Nanobody mutations against ribosomal silencing factor RsfS

The target is RsfS from Spirochaetota: MSDAGTKQLVAEIARFITDHKGKDPVVIDVSEQAGWTDFFVVATVMSLGHLKGITRELWSFLKERNVEVFNRHKGVAGDGWELIDCGSIIIHLMSEELRDFYALEKLWHKGEKVDFLKVALEDKEPLV

The starting nanobody, numbered sequentially along its chain: EVQLVESGGGLVQAGGSLRLSCVASGIIPGLDYMAWYRQPPGNERDWVATIKRRSITYADSVKGRFTVSRDNAKNTLYLQMNSLEPEDTATYYCWDEILDIWGQGTLVTVSS

The predicted pose of the binder on its target:
């Protein structure tokens, strides 16, 4: 998948999370800091049930787009943090408590924040 | 706060074996994004092995002698070291790439 295609996909994922009531999704371009992936998506979930629901819906969303999930039978240990590894995109769905505690956005601060709403709107309009 | 604690180091004779453990406290994103490094006395830290996703890769100097494994139920990453040589003498560290945290290290001394 090209960088442009991956950037479009990550924006679609962030919008999907928003549409499913995930809070404050942030997309970070970590391609210069991480040698094994290009983007992190970090979003807050409101409960374990919400986490499980978004995760199930996200798996279907990714399958429809032929996106492989490399850790389908894995999650992070403990409650309230689901890591979904799509290769070039790593999705972190976290409770507010865990998101504040681990502060991945601060840890990866040298990564560029992506304005995913702008990318998705421009890239979703069809070209000839 | 998440901590990584290595253990299992010690003195071993050349040709021997040793198993190192790295125990993670607290919730971490998984033992699938971790690595082992070592620092020989007076030298820079050298990469030993990485586990990432489904792949485990090794430095050429340890291939065939060292094996990485994990036990997710115990939140523990292992380094099995066989056919040890004096040049394997070093402080061994585990590292979590997602959180960018290091353990305190465990000393391995291989005597001839």
């Amino acid at each position: 998948m090209s960088d442009a295609g991956t950037k479009q996909l990550v924006a679609e994922i962030a919008r999907f999370i928003t549409d499913h009531k995930g809070k404050d999704p942030v997309v970070i371009d970590v391609s210069e800091q991480a040698g094994w992936t290009d983007f992190f998506v970090v979003a807050t979930v409101m409960s374990l049930g919400h986490l499980k629901g978004i995760t199930r819906e996200l798996w279907s969303f990714l399958k429809e787009r032929n996106v492989e999930v490399f850790n389908r039978h894995k999650g992070v240990a403990g409650d309230g943090w689901e890591l979904i590894d799509c290769g070039s995109i790593i999705i972190h769905l976290m409770s507010e408590e865990l998101r504040d505690f681990y502060a991945l956005e601060k840890l990866w601060h040298k990564g560029e924040k992506v304005d995913f709403l702008k990318v998705a709107l421009e890239d979703k309009e069809p070209l000839v | 706060e998440v901590q990584l604690v290595e253990s299992g180091g010690g003195l071993v004779q050349a040709g021997g074996s040793l198993r190192l453990s790295c125990v993670a406290s607290g919730i971490i994103p998984g033992l699938d994004y971790m690595a082992w490094y070592r620092q020989p006395p007076g030298n820079e830290r050298d990469w030993v092995a990485t586990i990432k996703r489904r792949s485990i890769t090794y430095a050429d100097s340890v291939k065939g002698r060292f094996t990485v494994s994990r036990d997710n139920a115990k939140n523990t990453l292992y380094l099995q070291m066989n056919s040890l040589e004096p040049e394997d003498t070093a402080t061994y560290y585990c590292w979590d790439e997602i959180l960018d945290i290091w353990g305190q290290g465990t000393l391995v001394t291989v005597s001839s």

All structures and outcomes here are computed predictions, with no experimental check.

1. What does I27R + D32V do in CDR1? Prediction: Affinity decreases, and the starting design stays the parent. Ile27 lies against target Leu98, its backbone hydrogen-bonding to target Tyr102, while Asp32 forms a salt bridge with target Lys74. The mutant has no reliable placement, and either the added charge or the removed one could be responsible.

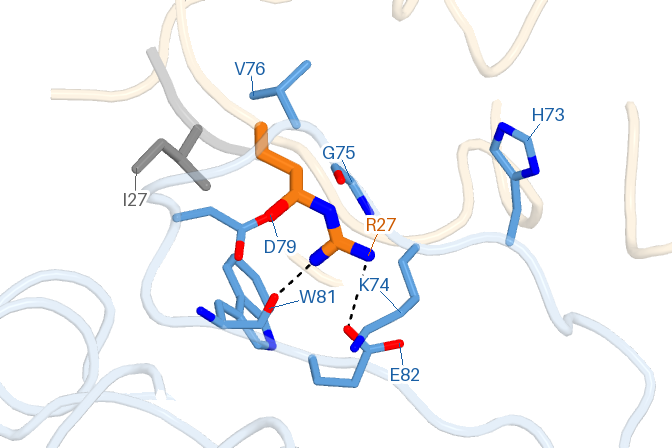
I27R near target Lys74, Asp79 and Trp81, with the old side chain gray, the new one orange and target residues blue. Throughout, dashed lines are the polar contacts of just the one model drawn; only those that persist from model to model count as bonds in the text.

2. How does Y33D in CDR1 fare? Prediction: The modelled interface deteriorates sharply. Tyr33 touches target Trp36 and Leu83 and hydrogen-bonds to target Asp85. With aspartate, no dependable complex emerges, plausibly because its negative charge would face Asp85.

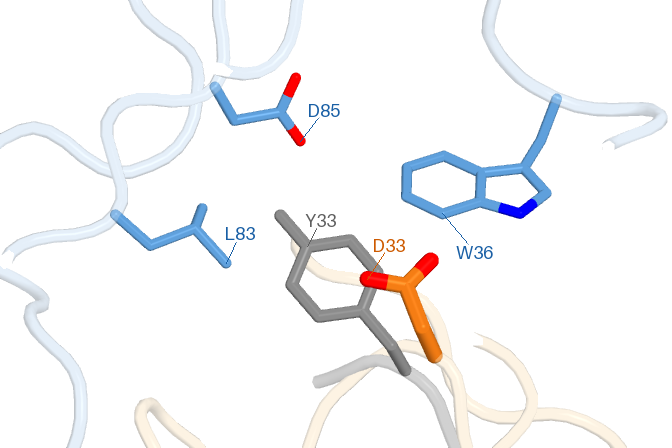
Y33D overlaid on the parent's pose, with target Trp36, Leu83 and Asp85.

3. What follows from D100Q in CDR3? Prediction: The modelled interface improves, making this design the parent. Asp100 only grazes target Leu107, whereas Gln100 rests against target Trp108. A neutral amide probably suits this hydrophobic patch better than a carboxylate. Binder Leu99 also gains target Trp81, while binder Arg53 loses its packing on target Trp36.

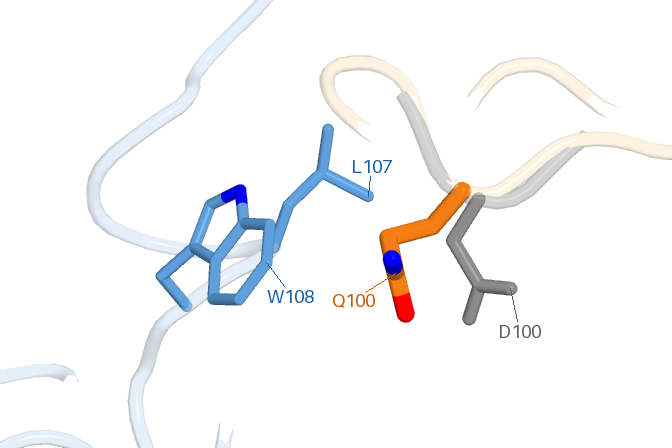
D100Q beside target Leu107 and Trp108.

4. How does I27F + Y33L in CDR1 compare with the parent? Prediction: It is a poorer predicted binder and adopts a different pose. Phe27 merely brushes target Leu107, giving up Ile27's contacts with target Asp79, Leu98 and Tyr102. Leu33 meets target Trp81 and Leu83 but cannot make tyrosine's hydrogen bond to target Asp85.

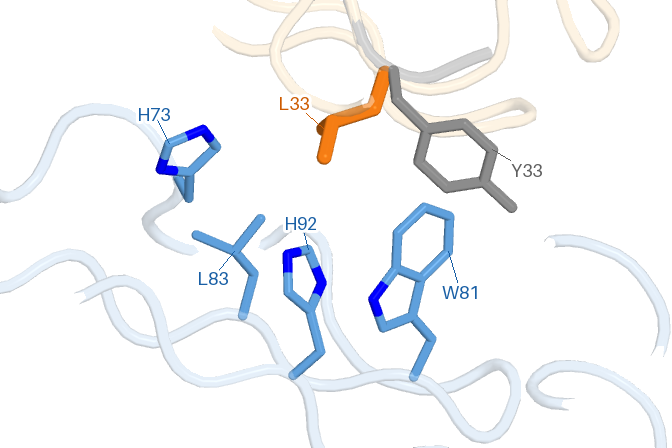
Y33L with target His73, Trp81, Leu83 and His92, the parent overlaid on the new pose.

5. What happens with P29H + Y33M in CDR1? Prediction: Affinity decreases, and the nanobody docks differently. Pro29 sits on target Trp81 and Leu83, but the more polar His29 only skims target Tyr102 and Leu107. Met33 takes over the Trp81 and Leu83 patch, leaving target Trp36 and Asp85. Neither mutation can be singled out.

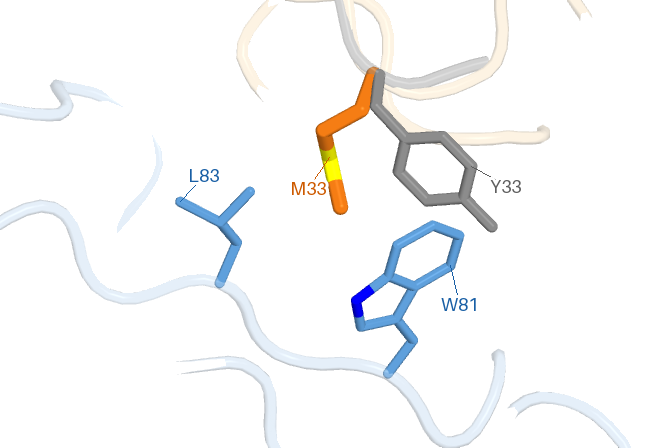
Y33M with target Trp81 and Leu83, the parent overlaid on the new pose.

6. What does G26K + R54E + E97R + L99S do across the three CDRs? Prediction: Affinity decreases steeply, with no trustworthy pose. Gly26 and Arg54 hardly reach the target, but Glu97 hydrogen-bonds to target Trp36 and Leu99 lies against target Trp81 and Tyr102. Placing a positive charge and a small polar residue beside those rings may be the larger cost.

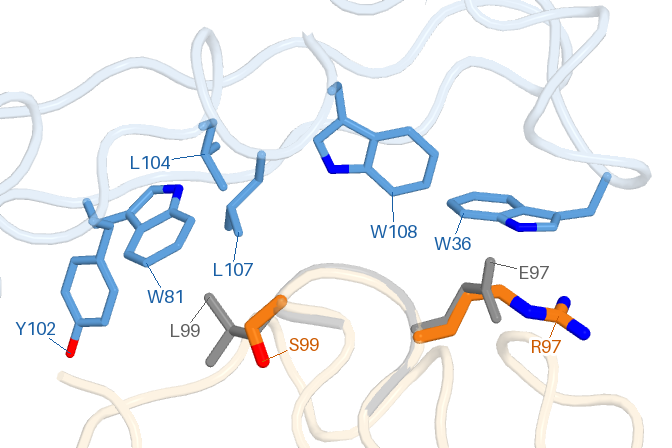
E97R and L99S overlaid on the parent's pose, with target Trp36, Trp81 and Tyr102.

7. How does K52R + S55R in CDR2 fare? Prediction: This is a better predicted binder and becomes the parent. Arg52 leans on target Trp36 just as lysine does, and neither serine nor arginine at 55 keeps a stable contact. Binder Val2 loses its contact with target Phe101. The contacts do not explain the gain.

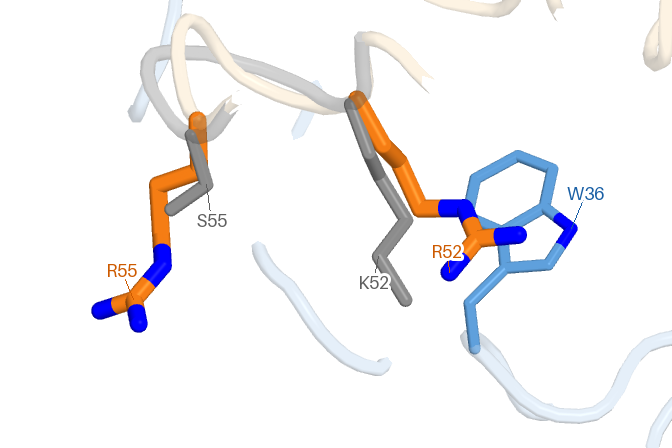
K52R and S55R with target Trp36.

8. What comes of I28L + Y33F + R53K + Q100Y, spread over all three CDRs? Prediction: The modelled interface deteriorates severely, leaving the docking uncertain. Ile28 is peripheral, but Phe33 lacks the hydroxyl that bonds to target Asp85. Lysine may not reproduce Arg53's bonds to Asp85 and the target backbone at Trp36 and Gly87, and Tyr100 adds bulk beside target Trp108. Their effects cannot be separated.

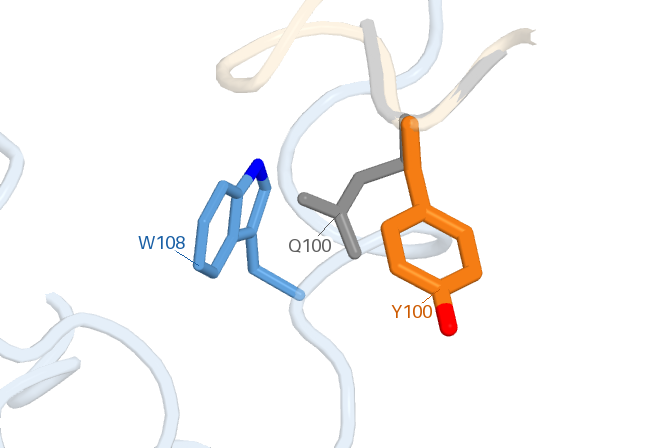
Q100Y overlaid on the parent's pose, with target Trp108.

9. What does Y33P + R53G + R54E + E97M do across the three CDRs? Prediction: The set is predicted to boost binding, and all four mutations pass into the new parent. Pro33 keeps only tyrosine's contact with target Trp36, and nonpolar Met97 lies on that ring without glutamate's hydrogen bond. Gly53 gives up arginine's bonds, but binder Arg52 now hydrogen-bonds to the Trp36 backbone and touches target Phe70. Glu54, replacing a loosely engaged arginine, pairs backbone to backbone with Phe70. The CDR2 rearrangement may help offset binder Asp32 approaching the like-charged target Asp85.

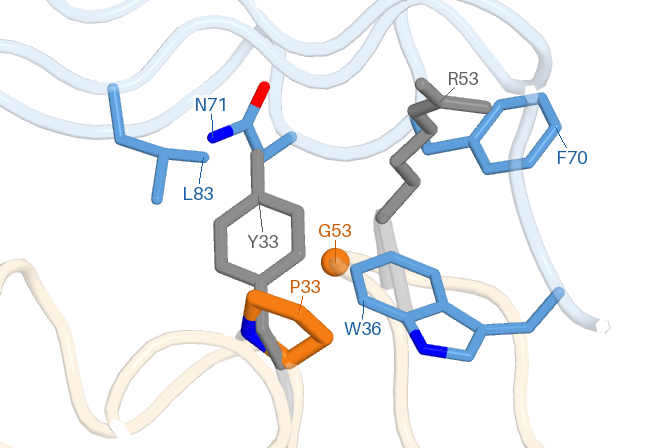
R53G and Y33P with target Trp36, Phe70, Asn71 and Leu83, the parent overlaid on the new pose.

10. How does G26R + I27M + P33R + G53S in CDR1 and CDR2 compare? Prediction: It is a much poorer predicted binder. Arg33 leaves target Trp36 for Leu83 and a salt bridge with Asp85, and Ser53 meets target Asn71. Arg26 makes only glancing contacts, and Met27 loses isoleucine's hold on target Leu98 and Tyr102. Binder Arg52 and Glu54 both release target Phe70, so the new salt bridge apparently cannot cover the losses.

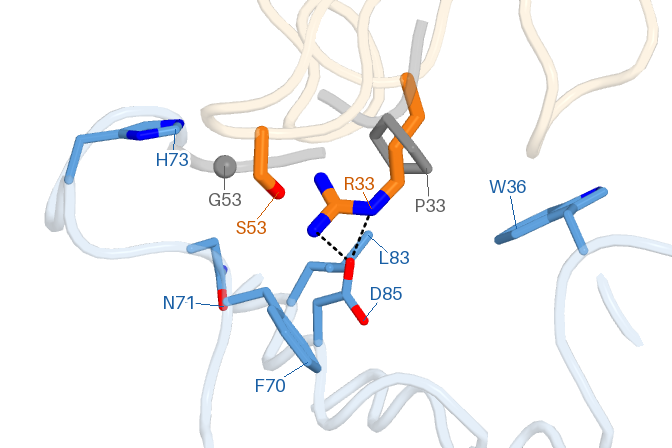
P33R and G53S with target Trp36, Asn71, Leu83 and Asp85.

11. What is the effect of L99M in CDR3? Prediction: Affinity decreases. Met99 keeps leucine's contact with target Tyr102 and adds target Leu107, but neighboring binder Ile98 loses target Trp81. The longer chain may unsettle the fit of Ile98.

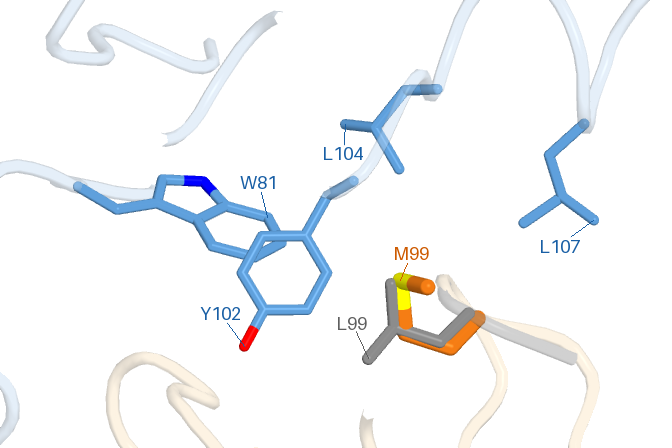
L99M among target Trp81, Tyr102, Leu104 and Leu107.

12. What follows from P33I + R52L + I98T + L99I across the three CDRs? Prediction: The modelled interface deteriorates greatly, and the pose changes. Ile98 fills a pocket of target Trp36, Phe40, Trp81, Leu83, His92 and Leu104, while the smaller, polar Thr98 reaches only Trp81 and Tyr102. Leu52 meets target Asn71 but forfeits arginine's salt bridge to target Asp85. Ile33 adds Leu83, and Ile99 has no lasting contact. Vacating the pocket probably contributes.

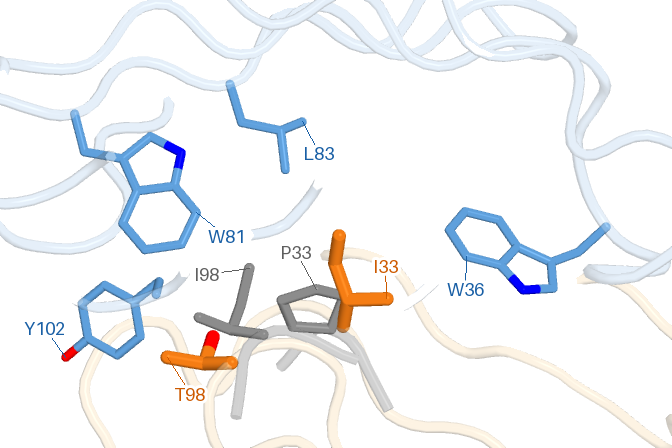
I98T and P33I with target Trp36, Trp81, Leu83 and Tyr102, the parent overlaid on the new pose.

13. How does R55D in CDR2 fare? Prediction: It is predicted to diminish binding substantially. In this parent Arg55 lies on target Phe70, whereas Asp55 finds no stable partner. Binder Glu54 loses its backbone bond to Phe70, and binder Ile98 loses target Trp81. A short acidic side chain probably covers Phe70 poorly and may be repelled by target Glu68.

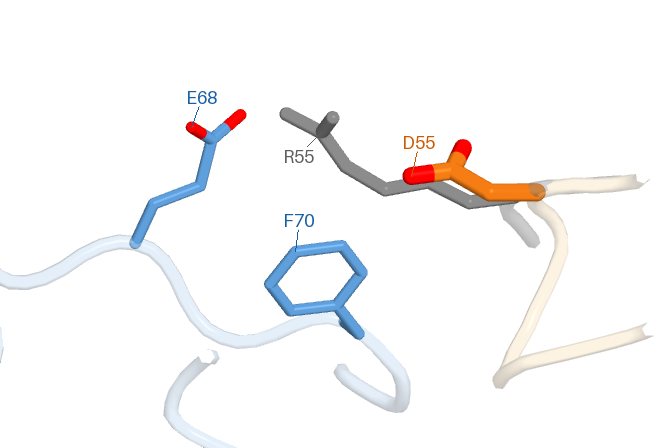
R55D near target Glu68 and Phe70.

14. What happens with R55Y in CDR2 combined with L99V in CDR3, R55Y + L99V? Prediction: The modelled interface deteriorates. Tyr55 keeps target Phe70 and hydrogen-bonds to target Glu68, while Val99 keeps target Tyr102 and adds Trp81. The contacts offer no clear reason for the decline.

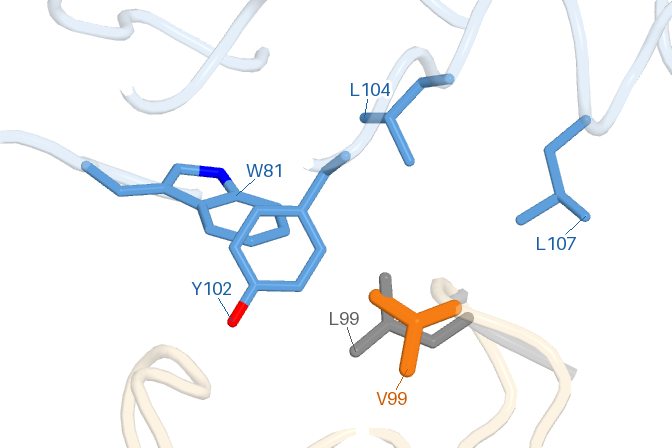
L99V among target Trp81, Tyr102, Leu104 and Leu107.

15. What does I27F + R52K + R55K + I98R do across the three CDRs? Prediction: Affinity decreases sharply, and no convincing complex forms. Arg98 would bring a long, charged chain into isoleucine's largely hydrophobic pocket, a likely cause. However, Phe27 also adds bulk near target Leu98, and the lysines lack arginine's flat guanidinium group for covering target Phe70.

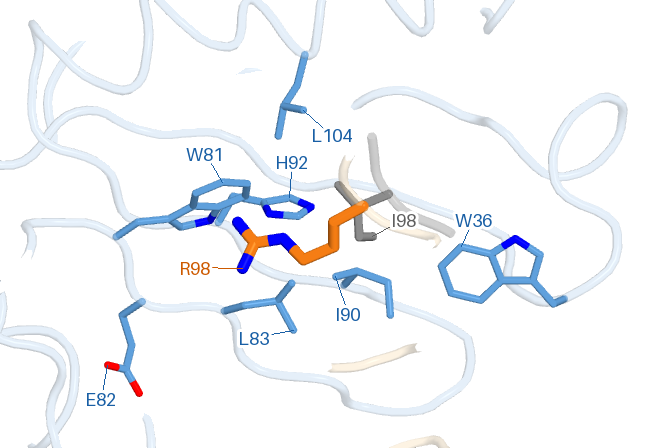
I98R overlaid on the parent's pose, with target Trp36, Trp81, Leu83, His92 and Leu104.

16. How does D32L + E54G + R55D + M97Q, touching every CDR, compare? Prediction: This is a far poorer predicted binder. Leu32 removes the charge near target Asp85 and meets target Leu83, and Gln97 adds a hydrogen bond to target Trp36. Yet Gly54 and Asp55 scarcely reach target Phe70, and binder Ile98 loses target Phe40 and Trp81. R55D, costly alone, may account for much of this.

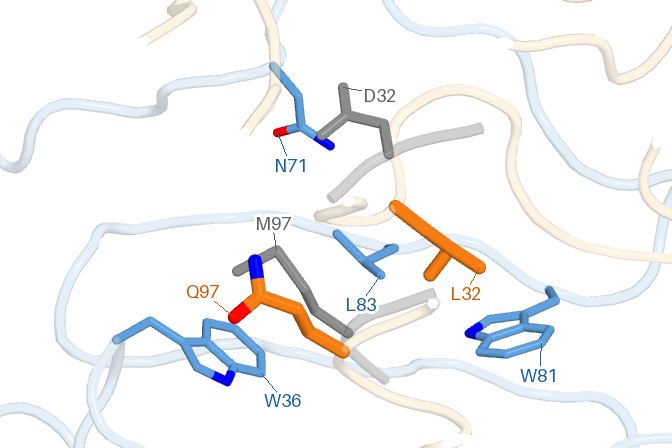
M97Q and D32L with target Trp36, Asn71, Trp81 and Leu83.

17. What comes of P33D + R52T in CDR1 and CDR2? Prediction: The pair is predicted to diminish binding greatly. Asp33 still touches target Trp36 but brings a negative charge close to target Asp85. Short Thr52 loses arginine's salt bridge to Asp85 and its bonds to the target backbone at Trp36 and Gly87. New hydrogen bonds from binder Asp32 and Gly53 seem insufficient compensation.

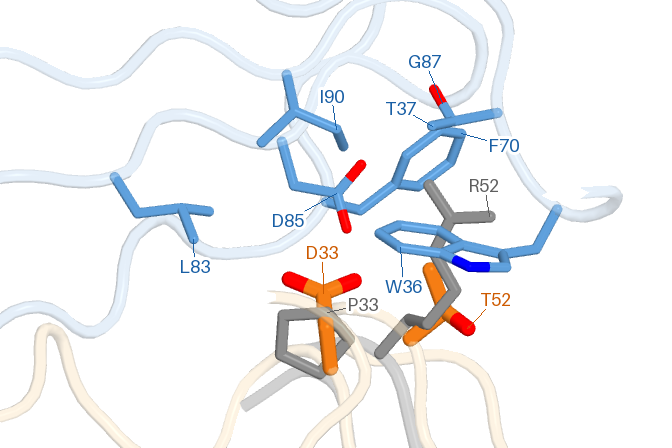
R52T and P33D with target Trp36, Phe70, Asp85 and Gly87.

18. What is the effect of R55K + L99Y in CDR2 and CDR3? Prediction: The modelled interface deteriorates markedly, with no reliable docking. Lysine keeps the charge but may cover target Phe70 less well than arginine, and tyrosine may be too large for leucine's place beside target Tyr102. Either could be responsible.

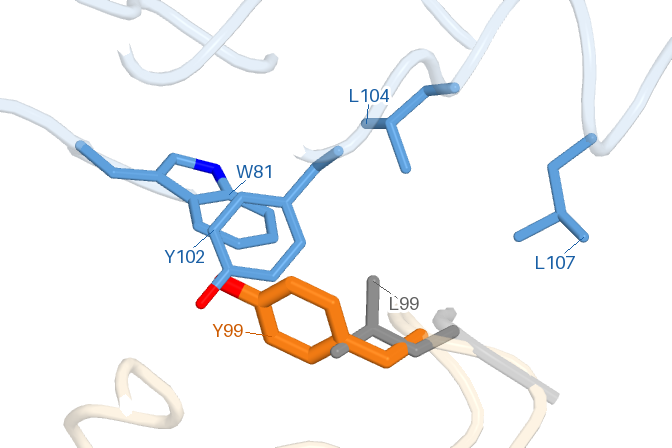
L99Y overlaid on the parent's pose, with target Trp81, Tyr102, Leu104 and Leu107.

19. How does M97Q in CDR3 fare alone? Prediction: Affinity decreases. Gln97 keeps methionine's contact with target Trp36 and adds a hydrogen bond to it, but binder Ile98 loses target Phe40 and Trp81. The polar bond may come at the expense of seating Ile98 fully.

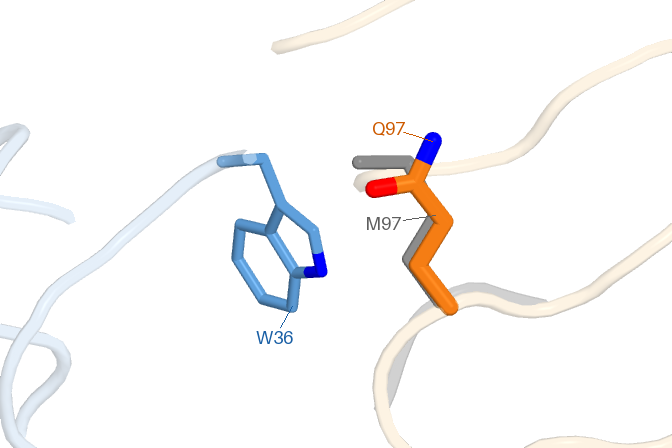
M97Q beside target Trp36.

Design 9 is the best overall, a far better predicted binder than the start, with a confidently modelled interface. It carries Y33P + K52R + R53G + R54E + S55R + E97M + D100Q.

Its sequence is: EVQLVESGGGLVQAGGSLRLSCVASGIIPGLDPMAWYRQPPGNERDWVATIRGERITYADSVKGRFTVSRDNAKNTLYLQMNSLEPEDTATYYCWDMILQIWGQGTLVTVSS

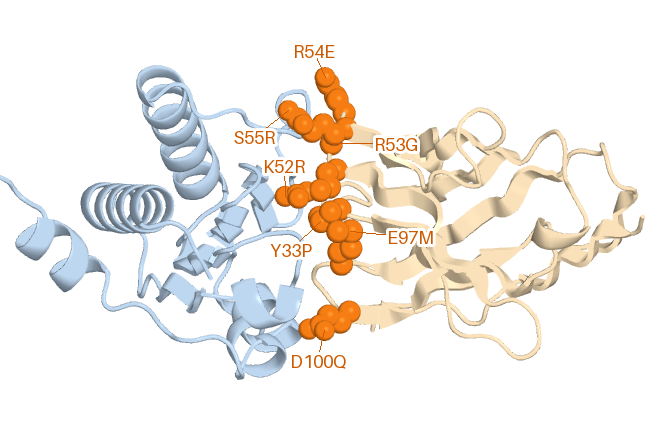
The final complex, with the target pale blue, the nanobody pale orange and side chains that differ from the start as orange spheres.

Against RsfS, the predictions favor a hydrophobic CDR3 anchor. Binder Ile98 fills the pocket around target Trp36, Phe40, Trp81 and Leu83, and its backbone bonds to target Trp108. Beside it, they favor nonpolar Met97 on Trp36, leucine at 99 on target Tyr102, and neutral Gln100 on Trp108.

In CDR2, the favored arrangement has Arg52 bonding to target Asp85 and the target backbone at Trp36 and Gly87, while the Glu54 backbone and Arg55 side chain hold target Phe70. In CDR1, compact nonpolar residues fit: Ile27 on target Leu98, Pro29 on target Trp81 and Leu83, and Pro33 on Trp36. Several of these preferences rest only on combined mutations.

The predictions disfavor aspartate at binder positions 33 and 55 and, less certainly, shorter side chains at 52 or polar ones at 98. Above all, they warn against gaining a hydrogen bond or salt bridge while loosening Ile98 or the hold on target Phe70.